# Editing a nanobody against a Deinococcus NUDIX hydrolase

The starting design was a 125-residue nanobody (VHH) that the modelling could not place with any confidence on its target, a NUDIX hydrolase from Deinococcus. Nothing was measured in a lab, so all structures and outcomes here are computed.

Target sequence: MPDIRLPVDGTVFTLRAGILCIRDGKLLVVSGDGFDFRYLPGGAVRTGEGSAQAAAREWTEETGLPPGPLRLAGVVENFFTLNGQTCHEIGFFYRMDAPEHWPGTLTTLLDQFDQRLEWLPLAELDTARVSPAVIRELLDLPPGEVRHLVQRG

Starting nanobody: QVQLVESGGGSVQAGGSLRLSCAASGRIDSFKAMAWFRQAPGKERENVAVISDDGFFIYYAESVKGRFTISRDNAKNTVYLQMNSLKPEDTAVYYCAAQGKIGLVSTTPSKYDYWGQGTQVTVSS

Co-folded model of the target and the binder:
Amino acid sequence: MPDIRLPVDGTVFTLRAGILCIRDGKLLVVSGDGFDFRYLPGGAVRTGEGSAQAAAREWTEETGLPPGPLRLAGVVENFFTLNGQTCHEIGFFYRMDAPEHWPGTLTTLLDQFDQRLEWLPLAELDTARVSPAVIRELLDLPPGEVRHLVQRG
Amino acid sequence: QVQLVESGGGSVQAGGSLRLSCAASGRIDSFKAMAWFRQAPGKERENVAVISDDGFFIYYAESVKGRFTISRDNAKNTVYLQMNSLKPEDTAVYYCAAQGKIGLVSTTPSKYDYWGQGTQVTVSS
């Protein structure tokens, strides 16, 4: 099943799913020395795949762990430029509670040009480059609420 | 096993362009990332560009930003490196590599499980 990533008149359109995993006042993010921003575990939705399935699949691929229950928290229309490429993304973001037996340390290769999982204190969210920035509005929603957001730039 | 076969290398004058291709025997969306590395004589192998399995994350080494473009065509199971404005410093053997599905995207050679044989790129002044 191919990823949904379509060139349309100079813009790349994609559907993505991401996971908002929060524990002890911290958000699980992906970072790396070769990248100047942080983002959520997740990735592109494949044709014929629902966004919850994509979130679960990408979570397992990226962490090696089975996902917990997923609850849709928001849908984000994200308009950005990355590496000179204009992008138009529809992102589905799912809240997931961290499993009780989650390892305390998630890094495998510190101080190298590798991506890594890290727990980012929510207090640092305003100063961190977490993309898309608008996901901060999804972190404290009442149970069952789903929000539609638009992020430009 | 997975085989990666590079093509498109050769000689070109400075300022010229080349397009490298890397054909995979398996589906390229079954890897976490595909990458190009290069090794000049007497130097360490270095990352040139990385593209994630969904194409969302793309990395370029600083020395090639704005001149090189990595792309993928899942229907053809092929990854490309478009190299424009070539300089003599770009002369090297270029390697295609693939990273297995488990883990996160890396620019480190030791994290790549599958490697092509390499293709020579020579840029003359």

Numbering runs sequentially along each chain, without an antibody scheme. All edits were in the binder, and "the parent sequence" means the best design up to that point.

## CDR2 and CDR3 at the interface

With F56Y+I102L in place, the binder was predicted to outperform the starting design. It now had a defined pose. In CDR2, Y56 lay against target R16, F80 and L82 and hydrogen bonded to target E89, while L102 in CDR3 rested on target E61. Tyrosine offers a hydroxyl that phenylalanine lacks, which may have helped, though the two edits were not separated. This became the parent sequence.

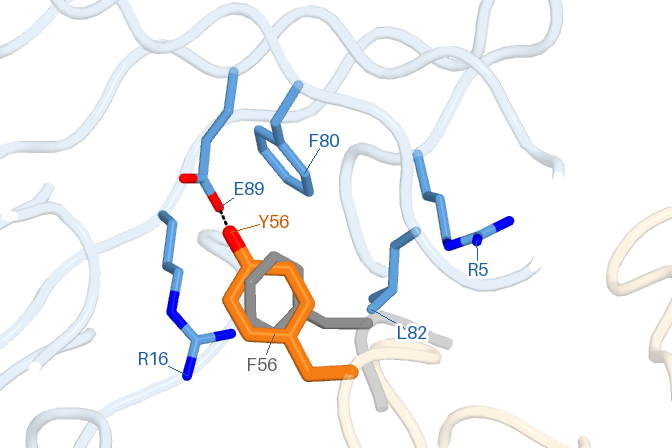
F56Y near target R16, F80, L82 and E89, with the old side chain gray, the new one orange and target residues blue. Dashes in these pictures mark polar contacts in a single prediction; the text goes by what most predictions agree on, which may be fewer bonds.

Y59W+V105R+T108Y came next, and predicted binding was severely impaired, with no reliable pose left. Binder Y59 had touched target F35 and F113, V105 had held target Q115 through packing and backbone hydrogen bonds, and T108 had hydrogen bonded to target D114. All three replacements were larger, so crowding is plausible. The edits were dropped.

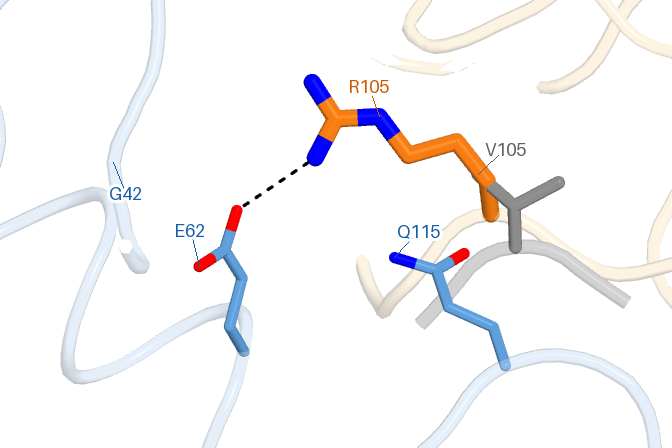
V105R with target E62 and Q115.

Relative to the parent sequence, K101R+T107L made the predicted interaction stronger, and both edits were kept. Binder K101 had only packed against target E61, whereas R101 added salt bridges to E58 and E61 on that target helix, despite remaining near the target's positive R46 and R57. Arginine's broad guanidinium group is well suited to spanning carboxylates. Binder L107 gave up threonine's side-chain hydrogen bond to target D114 but retained the backbone one and the contact with target F113.

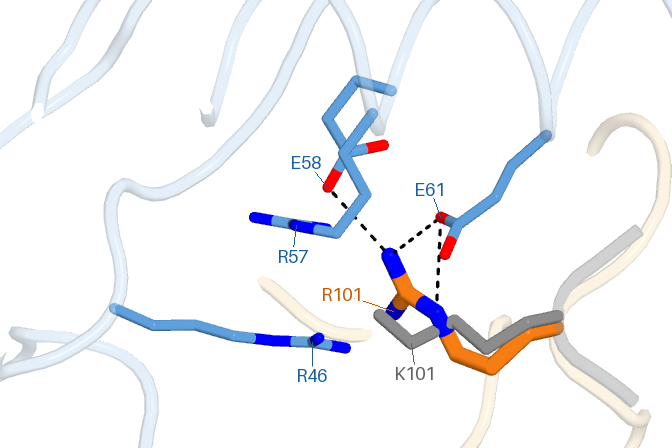
K101R among target R46, R57, E58 and E61.

Against this new baseline, L104T+V105Q sharply lowered predicted affinity and left the placement uncertain. Binder L104 had nestled among target V30, E62, Q115, R116 and L117. A short, polar threonine would probably fill that site poorly, although glutamine at 105 could also have disturbed the neighboring backbone bonds. Neither was kept.

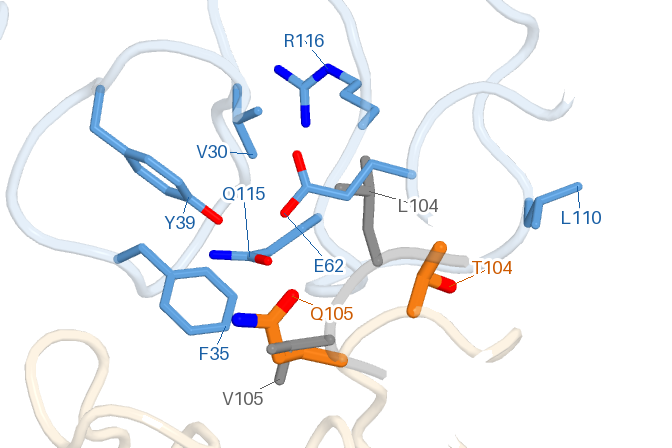
L104T+V105Q laid onto the earlier design's pose, near target V30, E62, Q115 and R116.

## The target's strands and the loop around D114

For the Y56M+T108N design, binding was expected to decrease, so the parent sequence stayed. Binder M56 reached target F80 and C87 but lost tyrosine's contacts with R16 and L82 and its hydrogen bond to E89. Position 108 merely grazed the target before and after, which makes the loss of the ring and hydroxyl the likelier cause.

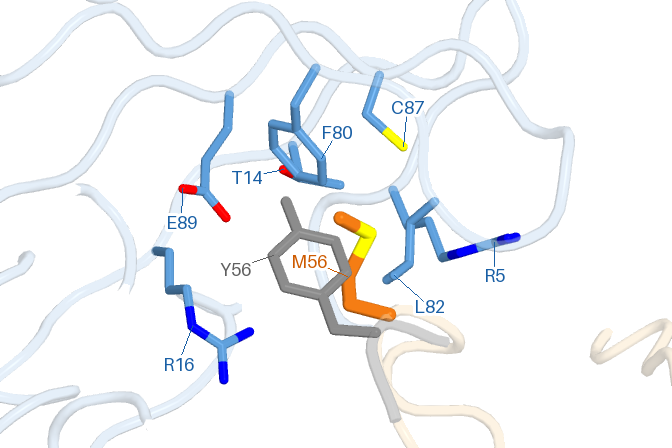
Y56M with target R16, F80, L82, C87 and E89.

Carrying Y59G+S106P, the binder fell far short of the parent sequence in the prediction and had no dependable pose. Binder S106 had hydrogen bonded to target D114, and proline removes the hydroxyl while constraining the backbone. Y59 had no consistent target contact in this parent sequence, but glycine could have loosened CDR2. Both were discarded.

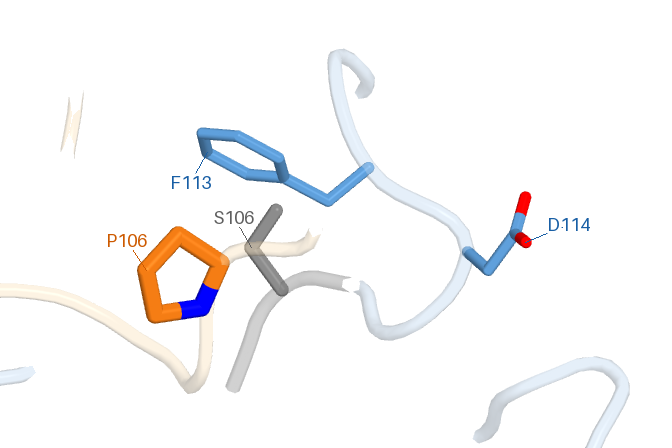
S106P beside target F113 and D114.

The binder was then changed by V105T+L107V+D113S, and a large predicted impairment followed. No convincing pose emerged, and the design was set aside. Binder V105 and L107 had gripped the target loop from F113 to Q115, while the binder's own D113 had no regular target contact. The contacts do not identify which edit did the damage.

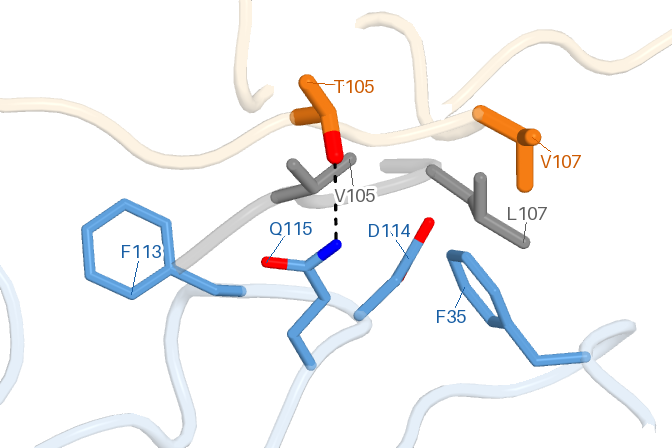
V105T+L107V near target F35, F113, D114 and Q115.

Compared with the parent sequence, Y56F+R101K made the modelled interaction much weaker, too uncertain to define a pose. These reversions removed the hydroxyl that had bonded to target E89 and the arginine that had bridged target E58 and E61. Binder K101 had supported a pose earlier alongside Y56, which casts suspicion on the missing hydroxyl without isolating it. Y56 and R101 stayed.

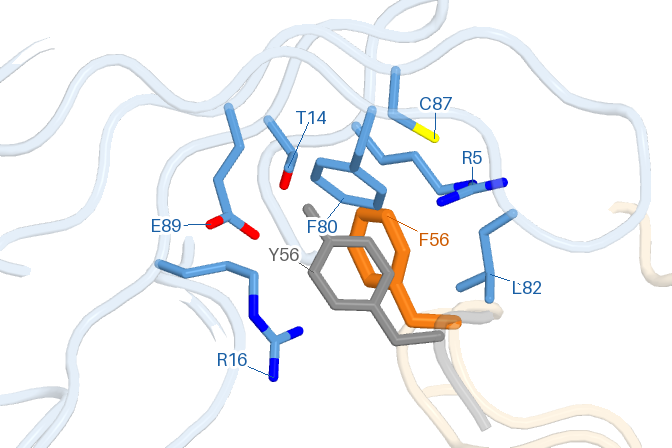
Y56F with target R16, F80, L82 and E89.

Taken alone, V105T lowered predicted affinity from the baseline and was not adopted. Threonine added a side-chain hydrogen bond to target Q115, but the bond between the two backbones disappeared and the pose shifted. Binder L107 gained packing on target D114, while binder Y56, L102 and L104 lost contact with target L82, E61 and L117, respectively. The new bond apparently did not pay for that rearrangement.

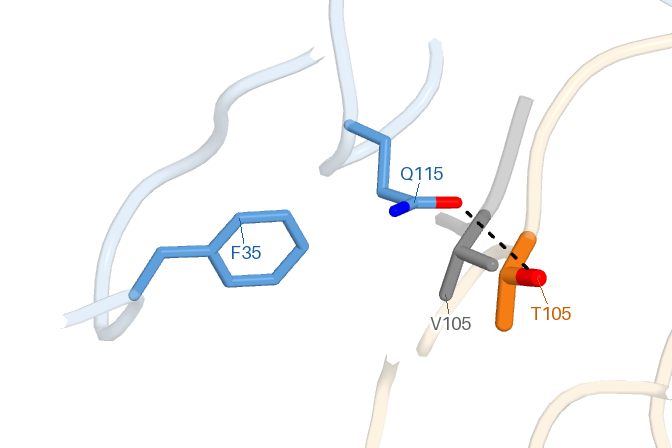
V105T next to target F35 and Q115.

With D54E+F57K+K111S, binding was expected to drop steeply, and the binder could no longer be placed reliably. Binder D54 had formed a salt bridge with target R16 and a backbone hydrogen bond to target R5, F57 had leaned on target F35, and K111 had only brushed target D111. Lengthening the acid or swapping an aromatic ring for a charge could each have upset CDR2. None was retained.

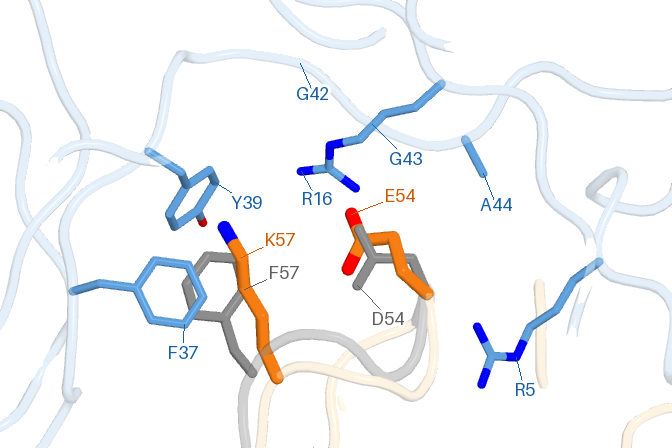
F57K+D54E laid onto the earlier design's pose, near target R5, R16, F37 and Y39.

## The ends of CDR3 and the CDR1 edge

With P109R in place, the binder roughly matched the parent sequence in predicted binding. Neither proline nor arginine made lasting contact with the target, consistent with a position outside the interface. Binder R27 picked up contacts with target M1 but also sat near the positive target R46. The parent sequence was unchanged.

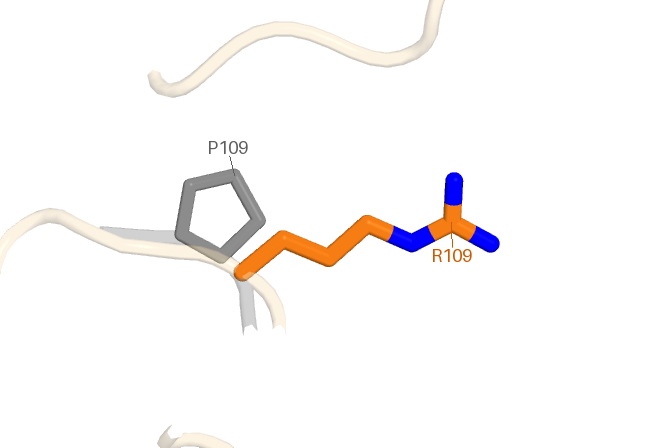
P109R, with no target residue close enough to be drawn.

The combination K32R+V105T+P109R enhanced predicted binding and became the parent sequence. In CDR1, K32 had formed a salt bridge only with target E62, whereas R32 engaged E58, E61 and E62. Binder T105 again traded its backbone-to-backbone bond with target Q115 for a side-chain one, R109 stayed clear of the target, and L102 lost contact with target E61. Since neither V105T nor P109R had helped alone, K32R is the likeliest source of the gain, though it was never tested singly.

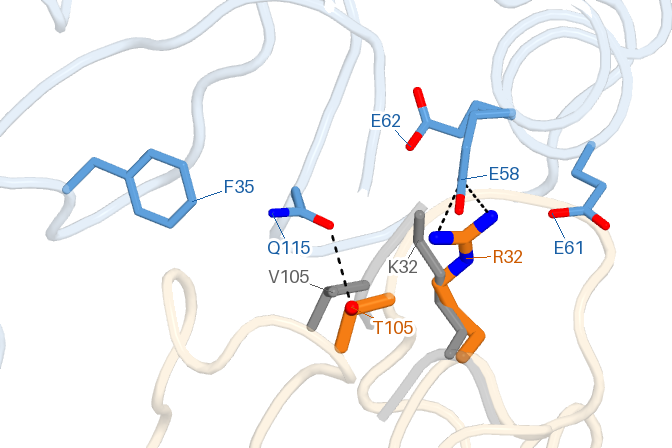
V105T+K32R with target E58, E61, E62 and Q115.

Relative to that parent sequence, R27G+T105K made the predicted interaction far weaker, with no trustworthy pose, and was dropped. Binder R27 had rested on target M1 and P2, and T105 had hydrogen bonded to target Q115. Lysine joined arginine and glutamine as long side chains at 105 in designs that lost their pose, although each came with other edits.

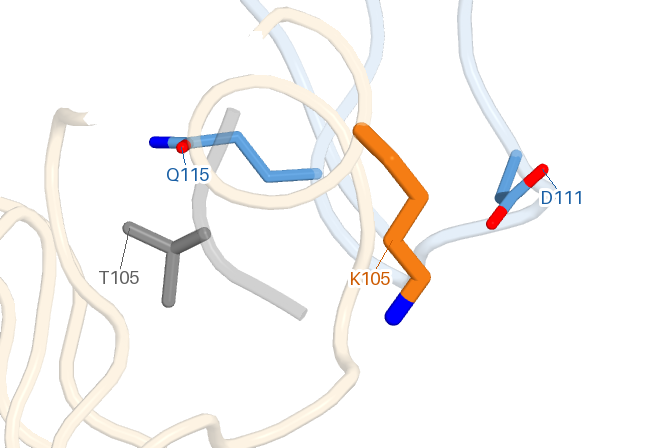
T105K laid onto the earlier design's pose, near target D111 and Q115.

## CDR3 along the glutamate helix and the adjacent loop

R101H alone took predicted affinity far below the baseline and left no settled pose. Histidine is shorter than arginine and mostly uncharged at neutral pH, so it probably could not maintain the salt bridges to target E58 and E61. Arginine stayed.

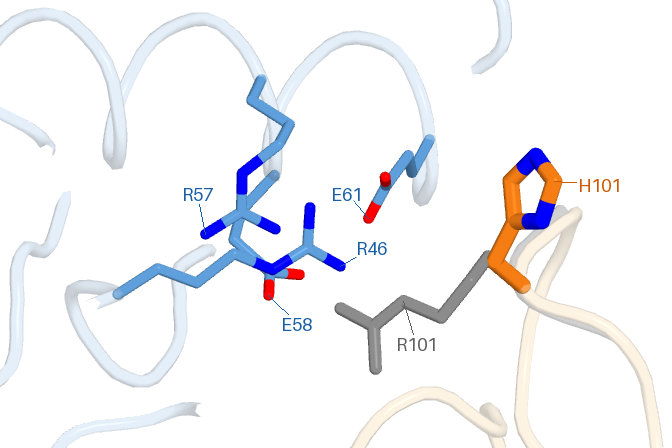
R101H laid onto the earlier design's pose, among target R46, R57, E58 and E61.

For D29A+R101T+G103N, binding was expected to decrease greatly. The pose became indeterminate and the edits were discarded. Binder D29 had hydrogen bonded to the backbone of target D3 despite their like charges, R101 had supplied its salt bridges, and G103 had bonded backbone to backbone with target E61. Losing the charge at 101 may have been enough, but all three contacts were at risk.

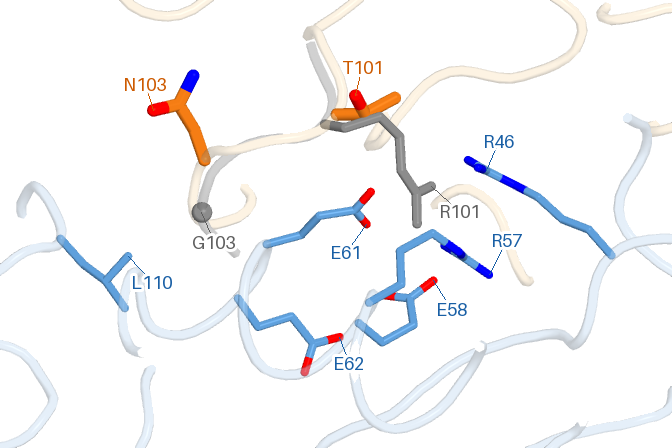
R101T+G103N laid onto the earlier design's pose, near target R57, E58, E61 and E62.

With only G103H introduced, the binder was predicted to underperform the parent sequence by a wide margin, again without a credible pose. Glycine had let the binder's backbone bond directly to that of target E61. A side chain there probably blocks this close approach or disfavors the loop's shape, which would also fit the design containing G103N. Glycine remained.

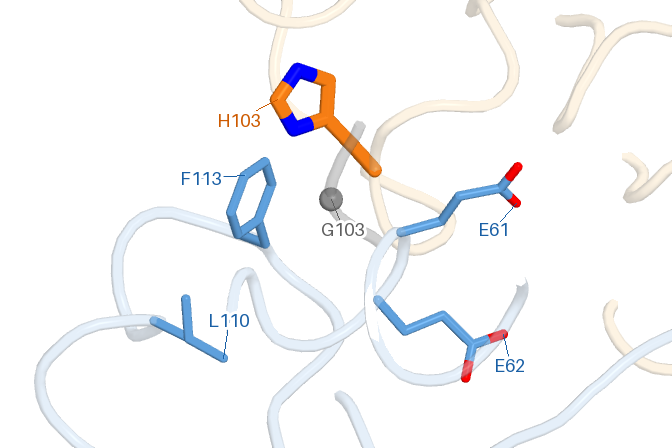
G103H near target E61, E62, L110 and F113.

The binder was changed by L107V, and predicted binding was enhanced, so the edit was kept. In this parent sequence, L107 had only packed against target D114. The smaller valine touched target D111 and F113 and made a backbone hydrogen bond to D114, and binder T108 gained a hydrogen bond to D114 too. Valine apparently let the loops sit closer. The earlier loss with V105T+L107V+D113S may therefore have reflected D113S or the different background.

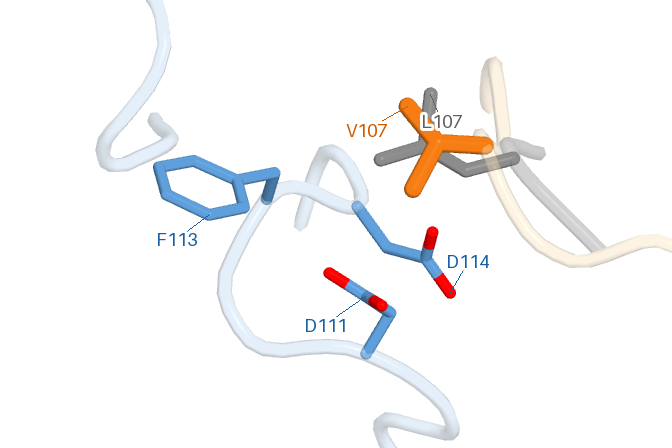
L107V with target D111, F113 and D114.

## What the target wants from a binder

That last design was the best overall, with a confidently modelled interface and far better predicted binding than the start. It carried K32R+F56Y+K101R+I102L+V105T+L107 replaced in turn (T107V overall), together with P109R.

Final nanobody: QVQLVESGGGSVQAGGSLRLSCAASGRIDSFRAMAWFRQAPGKERENVAVISDDGYFIYYAESVKGRFTISRDNAKNTVYLQMNSLKPEDTAVYYCAAQGRLGLTSVTRSKYDYWGQGTQVTVSS

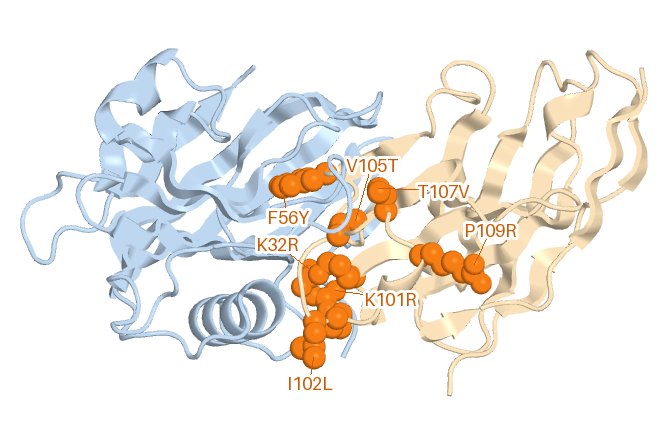
The final complex, with the target pale blue, the binder pale orange and side chains that differ from the start as orange spheres.

The predictions favor arginines at binder 32 and 101, facing the target's E58, E61 and E62, with glycine at binder 103 allowing backbone contact with the same helix. In CDR2 they favor tyrosine at 56, its ring against target R16, Y39, F80 and L82 and its hydroxyl reaching E89. Binder D54 paired with target R16, and F57 with target F35, though neither was tested alone.

Further along CDR3, they favor leucine at 104 in the site around target V30 and L117, followed by compact residues at 105 to 108 that hydrogen bond to target D114 and Q115. Valine beat leucine at 107 in the final background, while threonine at 105 was part of a gain only in combination. Position 109 accepted either proline or arginine.

The clearest things to avoid are histidine at 101 and a bulky side chain at 103. Long side chains at 105, proline at 106 and replacements for Y56 also looked unfavorable, although that evidence came from combined edits.